# Exploring a minibinder's interface with a TRASH domain

The target is a TRASH domain-containing protein from the Terrabacteria group.

Target sequence: MGKTIALAVMAAFLAGGALAGPKDKSKPIAKLTEVTVCPMMGNKVVGQGGGTATFKNYRVHFCCSGCKPAFETLTAAEKERKIKIALKKQNKKS

Starting minibinder: GLRRIIREVLYNIYKIIEKYGLDKDKLEKYLRKISKAGSAEALKEALVGLRIALEAQVKDEKKAEELDEELDDLFSRIAKRLQ

The two are predicted to dock like this:
Amino acid sequence: MGKTIALAVMAAFLAGGALAGPKDKSKPIAKLTEVTVCPMMGNKVVGQGGGTATFKNYRVHFCCSGCKPAFETLTAAEKERKIKIALKKQNKKS
Amino acid sequence: GLRRIIREVLYNIYKIIEKYGLDKDKLEKYLRKISKAGSAEALKEALVGLRIALEAQVKDEKKAEELDEELDDLFSRIAKRLQ
């Protein structure tokens, strides 16, 4: 187990080894704001829950399978209000 | 257990119906589903359906916002007890 050798191979061929090409880091994609408190039940969603839906710039998580279709029947104003309440809870509590 | 939770949520739902002068007859289907729920999942689904039906009856924006917050408080408390 105690072989510590050689591995300073950092010598590694540096120059060539590193890519200097175009930045390959993952680019930030337009980010959706995650809503992790279910807007229909008001509880924190754990695990996969009952799915998600996208509304405007939000990705909304649901705690049960009936919550998503119910949320989707709401008007845009109702959706906004429920998301606002959910975000307040999400940001206040662990 | 589950029966006690169901009785508590029904009691609070009836108080909300009275407070906002809502039409209980249009809610009967959902109230029955709540009272007969045999699992936490069934109860949550019934509560969500009831919420939609309740909120559909309130047109005044201020009252709708108040109802929404009251239901959110009630439902989150119930959901916590169901976990």

All structures and binding effects described here are inferred by computation, not observed in experiments.

## Around the target's methionine loop

What do the binder replacements R51Q and I52L do? Arg51 hydrogen-bonds to the target's Met40 backbone but sits near the like-charged Lys82, while Ile52 rests against Met40 and Ala70. Predicted binding hardly changes, and the starting design remains the current lead. Gln51 keeps the backbone bond and adds one to Lys82, whereas Leu52 loses Met40, so gains and losses may cancel.

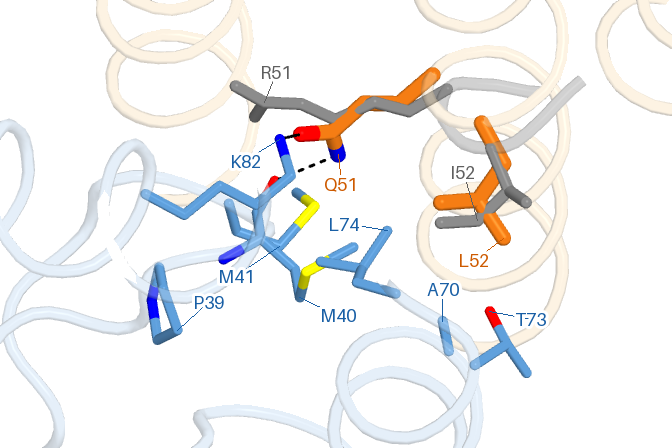
R51Q and I52L near target Met40, Ala70 and Lys82, with old side chains gray, new ones orange and target residues blue. These views use one predicted model apiece and draw its polar contacts as dashes; the description keeps to bonds found in a majority of the models.

How does S76A fare alone? Binder Ser76 lies against the target's Gly42 and hydrogen-bonds to Lys89 and, backbone to backbone, to Met41. The candidate scores level with the current lead and is set aside. Ala76 retains the backbone bond, and binder Asp73 now pairs with Lys89, suggesting that the hydroxyl is dispensable.

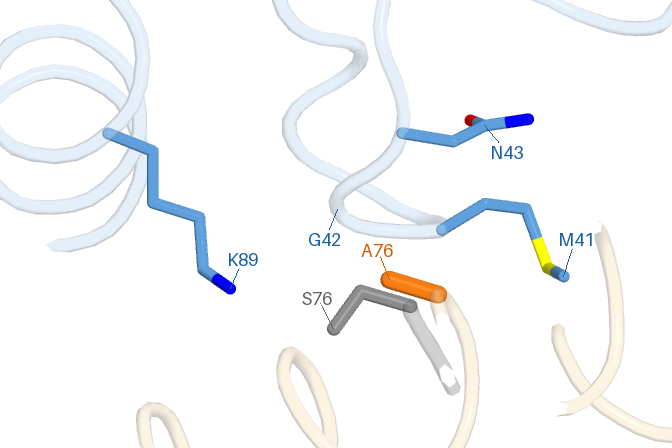
S76A beside target Met41, Gly42 and Lys89.

## Along the target's basic helix

What follows from E8D with E65F? Binder Glu8 has no lasting target contact, and Glu65 leans on the target's Arg81. The pair is predicted to boost binding and becomes the current lead. Asp8 stays out of contact, while Phe65 spreads across Arg81, Lys84 and Ile85. The ring probably helps by covering their nonpolar carbons, though the replacements are not tested separately.

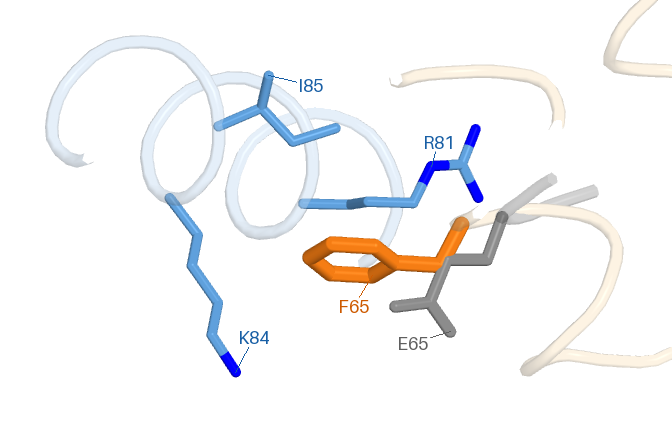
E65F with target Arg81, Lys84 and Ile85.

How does I52L combine with D68G? Binder Ile52 touches the target's Met40, Ala70 and Leu74; Asp68 touches Ile85 and forms salt bridges with Arg81 and Lys82. The calculation shows no real preference, so neither replacement is kept. Leu52 holds only Ala70 and Gly68 merely grazes Ile85, but binder Glu61 now pairs with Arg81, perhaps compensating.

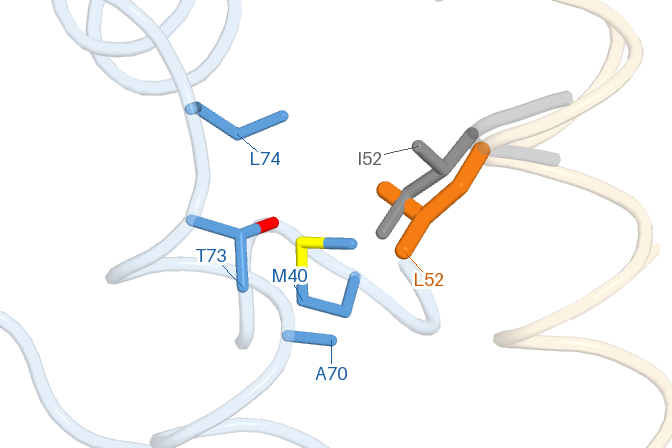
I52L among target Met40, Ala70 and Leu74.

What about E55H with S76A? Binder Glu55 makes salt bridges with the target's Arg81 and Lys82, and Ser76 bonds to Met41 and Lys89. The modelled interaction gets much weaker. His55 offers only hydrogen bonds to the basic pair, while Ala76 keeps its backbone bond. Since S76A was neutral earlier, losing the charge at 55 is the likelier cause.

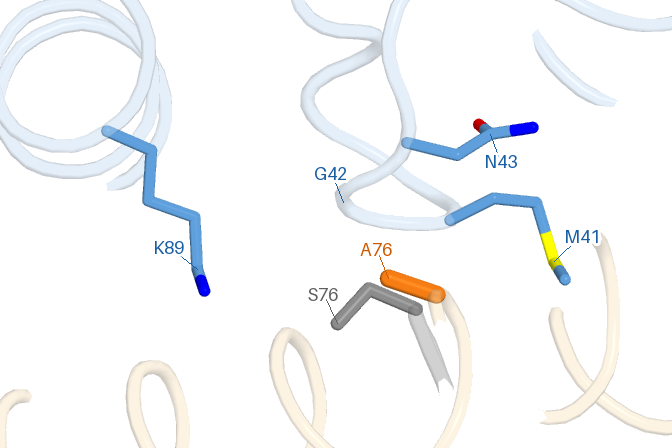
S76A near target Met41, Asn43 and Lys89.

What does D68E do by itself? It lengthens the binder acid that meets the target's Arg81, Lys82 and Ile85. This candidate scores far below the current lead. Glu68 keeps the same partners, but binder Glu55 loses Arg81 and Phe65 loses Lys84. Those losses also accompanied the tolerated glycine, so contacts alone do not explain the drop; the longer chain may fit poorly.

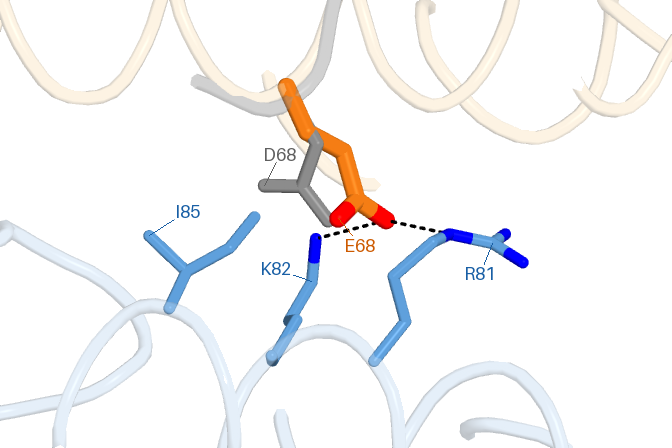
D68E facing target Arg81, Lys82 and Ile85.

And if F65H accompanies D68E? Binder Phe65 covers the target's Arg81, Lys84 and Ile85, next to the salt bridges of Asp68. The calculation strongly disfavors the pair. Glu68 again retains its partners, while the more polar His65 only brushes Arg81. D68E could account for the decline on its own, leaving histidine's share uncertain.

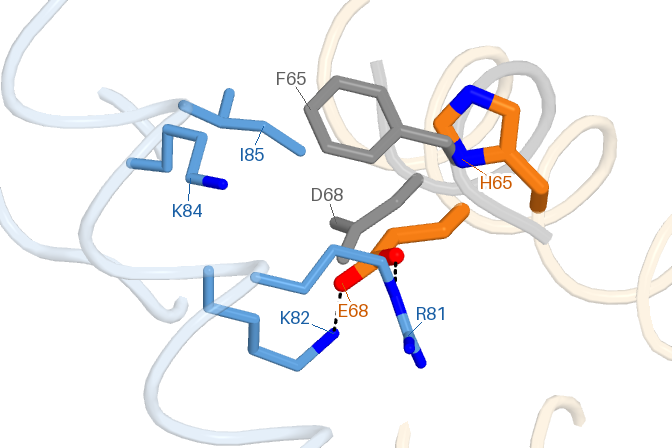
D68E and F65H beside target Arg81, Lys82, Lys84 and Ile85.

Where do E41Q and F65L leave the design? Binder Glu41 skims the target's Cys64, and Phe65 spans Arg81, Lys84 and Ile85. Modelled binding is about the same, and the current lead stands. Gln41 gains a hydrogen bond to target Ser65, while Leu65 contacts only Arg81. Leucine may be an adequate hydrophobic substitute, or the new bond may offset a loss.

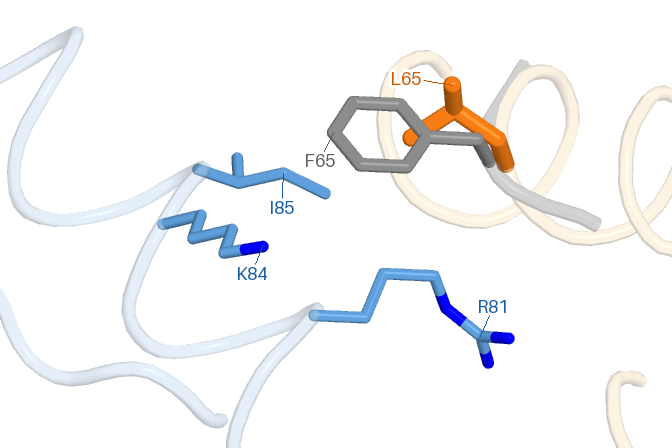
F65L with target Arg81, Lys84 and Ile85.

What happens with E55Y and F65V? These replace the binder acid that pairs with the target's Arg81 and Lys82, and the ring covering Arg81, Lys84 and Ile85. Together they are predicted to diminish binding sharply. Tyr55 finds no stable partner and the short Val65 scarcely reaches Arg81. Lost charge pairing and lost nonpolar coverage could both contribute.

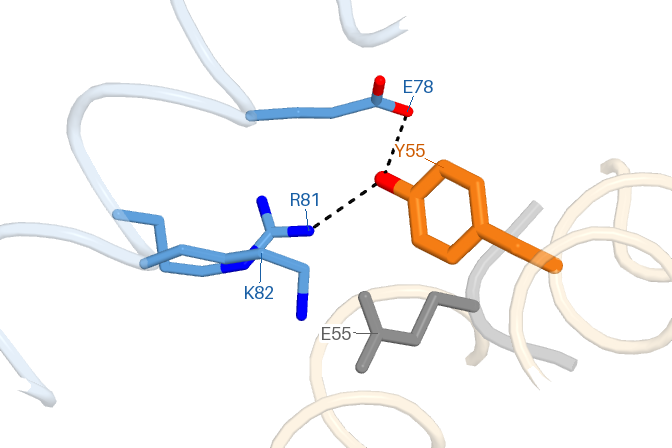
E55Y near target Glu78, Arg81 and Lys82.

## Between the loop and the helix

What is the effect of V48L and D72F? Binder Val48 sits against the target's Met40 and Met41, while Asp72 touches Ile85 and pairs with Lys89. The candidate scores about even and is not adopted. Leu48 additionally reaches Gly66 and Cys67, and Phe72 meets Val37, Pro39, Gly42, Ile85, Ala86 and Lys89. Meanwhile binder Ile52 loses Met40 and Ser76 loses Lys89, which may cancel the benefit of broader contact.

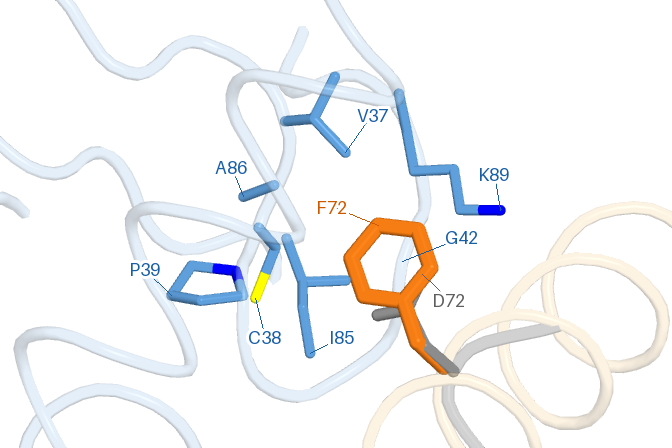
D72F among target Val37, Pro39, Gly42, Ile85, Ala86 and Lys89.

What comes of shortening two acids through E55D and E69D? Binder Glu55 pairs with the target's Arg81 and Lys82; Glu69 pairs with Lys88 and touches Ile85. Predicted binding holds steady, leaving the current lead in place. The aspartates preserve these salt bridges, although Asp55 nears the like-charged target Glu78 and Asp69 loses Ile85. Charge seems to matter more than length here.

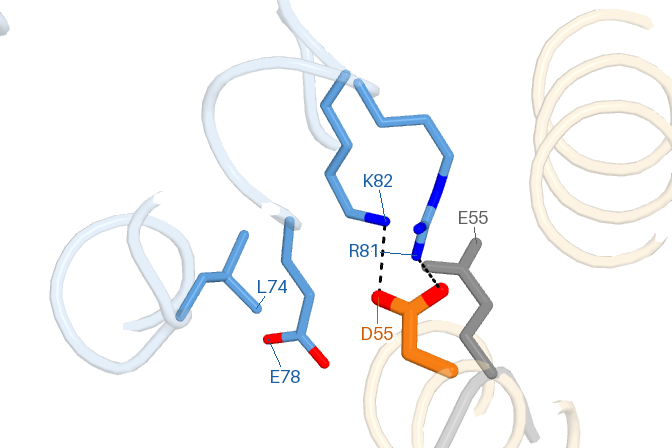
E55D with target Glu78, Arg81 and Lys82.

How do F65E and S76A perform together? Binder Phe65 lies across the target's Arg81, Lys84 and Ile85, and Ser76 bonds to Met41 and Lys89. The modelled interaction gets weaker. Ala76 keeps its backbone bond, and Glu65 gains a salt bridge to Lys84 but leaves Ile85. With S76A previously neutral, this suggests that nonpolar coverage at 65 is worth more than another charge pair.

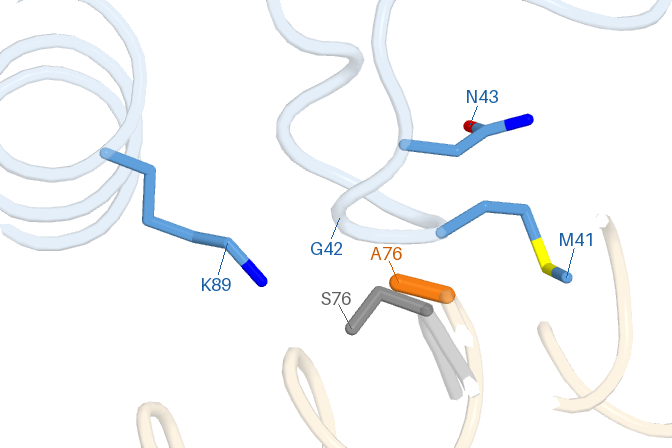
S76A beside target Met41, Gly42, Asn43 and Lys89.

What of F65M with D68Q? Binder Phe65 and Asp68 both touch the target's Arg81 and Ile85, with the acid bridging Arg81 and Lys82. The result scores well below the current lead, by a wide margin. Met65 reaches only Arg81, and Gln68 remains in contact without salt bridges. Glutamine shares glutamate's length, so poor fit at 68 is plausible, though methionine may contribute.

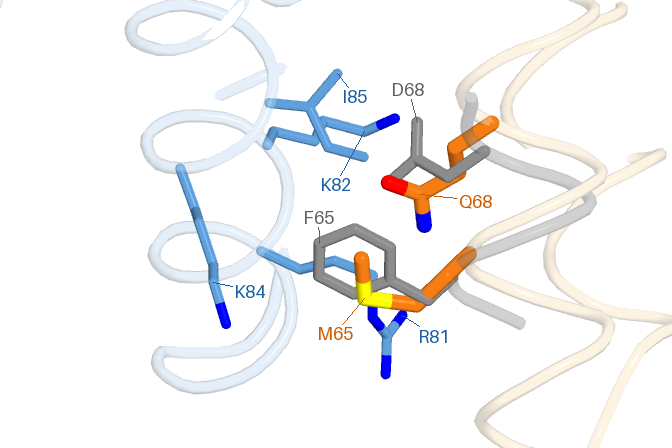
D68Q and F65M near target Arg81, Lys82, Lys84 and Ile85.

How does the design respond to F75L? Binder Phe75 rests on the target's Met41. This replacement is favored by the calculation and joins the current lead. Leu75 still touches Met41, and binder Arg51 gains a hydrogen bond to the target's Pro39 backbone. The smaller side chain may let the loop settle more comfortably, but the contacts do not establish why.

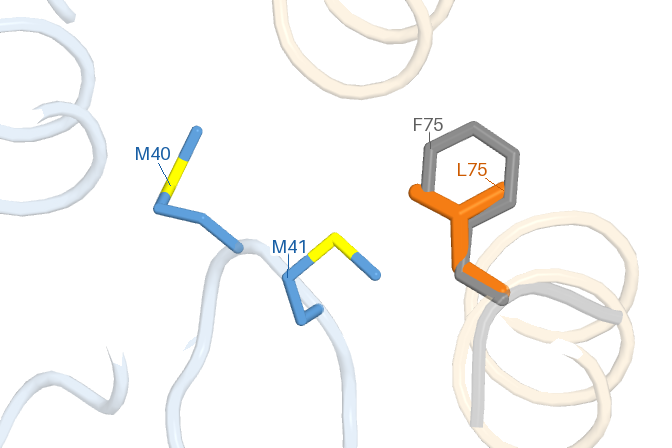
F75L next to target Met40 and Met41.

What results from E55R and F65M? Binder Glu55 pairs with the target's Arg81 and Lys82, while Phe65 covers Arg81, Lys84 and Ile85. The calculation heavily disfavors this candidate, and the binder shifts position. Arg55 pairs with target Glu78 instead, Met65 hardly meets Arg81, and binder Val48 and Ile52 lose Met40. Reversing the charge beside a basic patch probably contributes, although neither replacement is isolated.

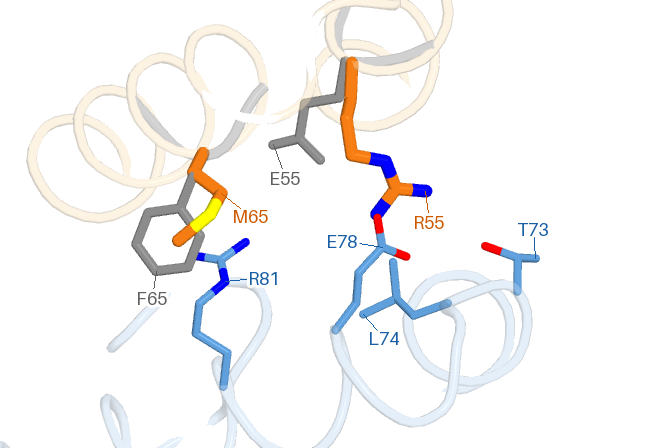
F65M and E55R near target Glu78 and Arg81, with the old binder laid onto the new pose.

What does I52L do unaccompanied? Binder Ile52 nestles against the target's Met40, Ala70 and Leu74. Computed binding is essentially unchanged, and isoleucine stays. Leu52 retains only Ala70, and binder Arg51 loses its bond to Pro39. Apparently this site accepts either hydrophobic shape.

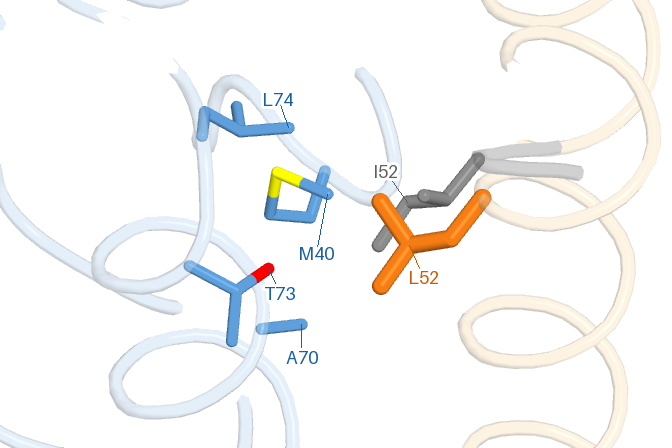
I52L beside target Met40, Ala70 and Leu74.

How does D72S work alongside S76A? Binder Asp72 touches the target's Ile85, and both it and Ser76 engage Lys89. The modelled interaction gets stronger, making this the current lead. Ser72 lightly brushes Pro39, Met41, Gly42, Ile85 and Lys89, Ala76 keeps its backbone bond, and binder Asp73 takes over Lys89. A small, uncharged residue at 72 may suit the loop's edge, but serine is never tested without Ala76.

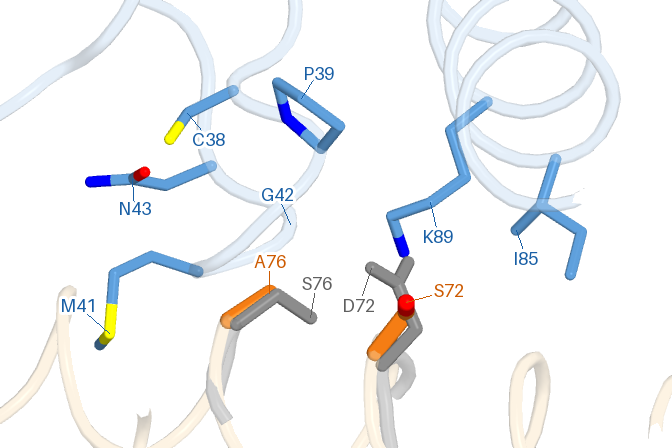
D72S and S76A among target Pro39, Met41, Gly42, Ile85 and Lys89.

## Around the target's Arg81

What do A64G and D68E bring? Binder Ala64 grazes the target's Arg81, and Asp68 bridges Arg81 and Lys82. The pair is predicted to diminish binding. Both new residues keep the old contacts, while binder Glu55 loses Arg81. The result agrees with glutamate fitting poorly at 68, and glycine might also loosen the binder's helix.

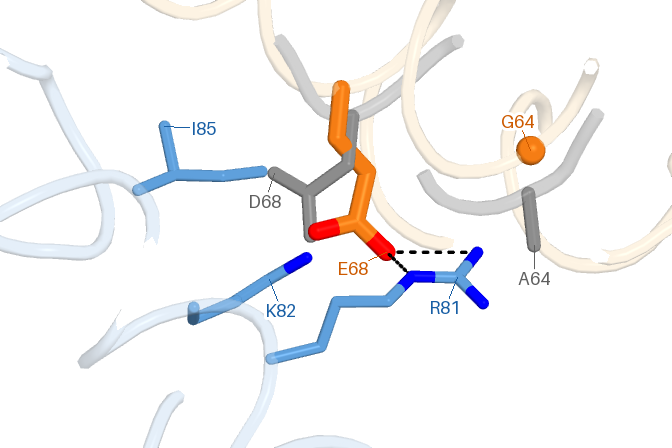
D68E and A64G near target Arg81, Lys82 and Ile85.

What about D68Q with D73V? Binder Asp68 pairs with the target's Arg81 and Lys82, and Asp73 with Lys89. The candidate scores far below the current lead. Gln68 only rests against Arg81, and Val73 has no persistent contact. A longer residue at 68 and the lost salt bridges may both matter.

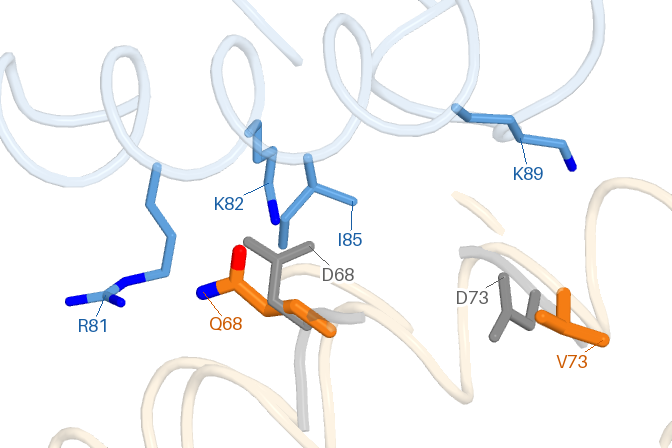
D68Q and D73V with target Arg81, Lys82, Ile85 and Lys89.

## The assembled interface

The best design overall carries E8D, E65F, D72S, F75L and A76 in place of Ser76 (S76A). It is predicted to bind much better than the starting design, and its interface is modelled with confidence.

Final sequence: GLRRIIRDVLYNIYKIIEKYGLDKDKLEKYLRKISKAGSAEALKEALVGLRIALEAQVKDEKKAFELDEELSDLLARIAKRLQ

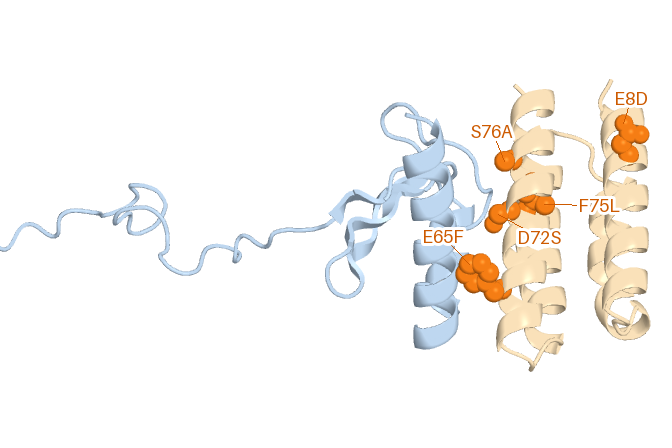
The final complex, with the target pale blue, the binder pale orange and side chains that differ from the start as orange spheres.

The predictions favor a hydrophobic surface around the target's Met40 and Met41, supplied by binder Val48, Ile52 and Leu75, with leucine preferred to phenylalanine at 75. Binder Arg51 and Ala76 add hydrogen bonds to this loop's backbone. Ser72 with Ala76 is the favored combination beside it, while a bulky ring at 72, tried with Leu48, brings no net gain.

Against the target's basic helix, the predictions favor an acid of either length at binder position 55, aspartate at 68 and a large hydrophobic residue at 65, where phenylalanine gives the broadest coverage. Binder Glu69 and Asp73 complement the target's Lys88 and Lys89. The choices to avoid are glutamate or glutamine at 68, neutral or positive residues at 55, and probably small or polar residues at 65, although much of that evidence comes from paired replacements.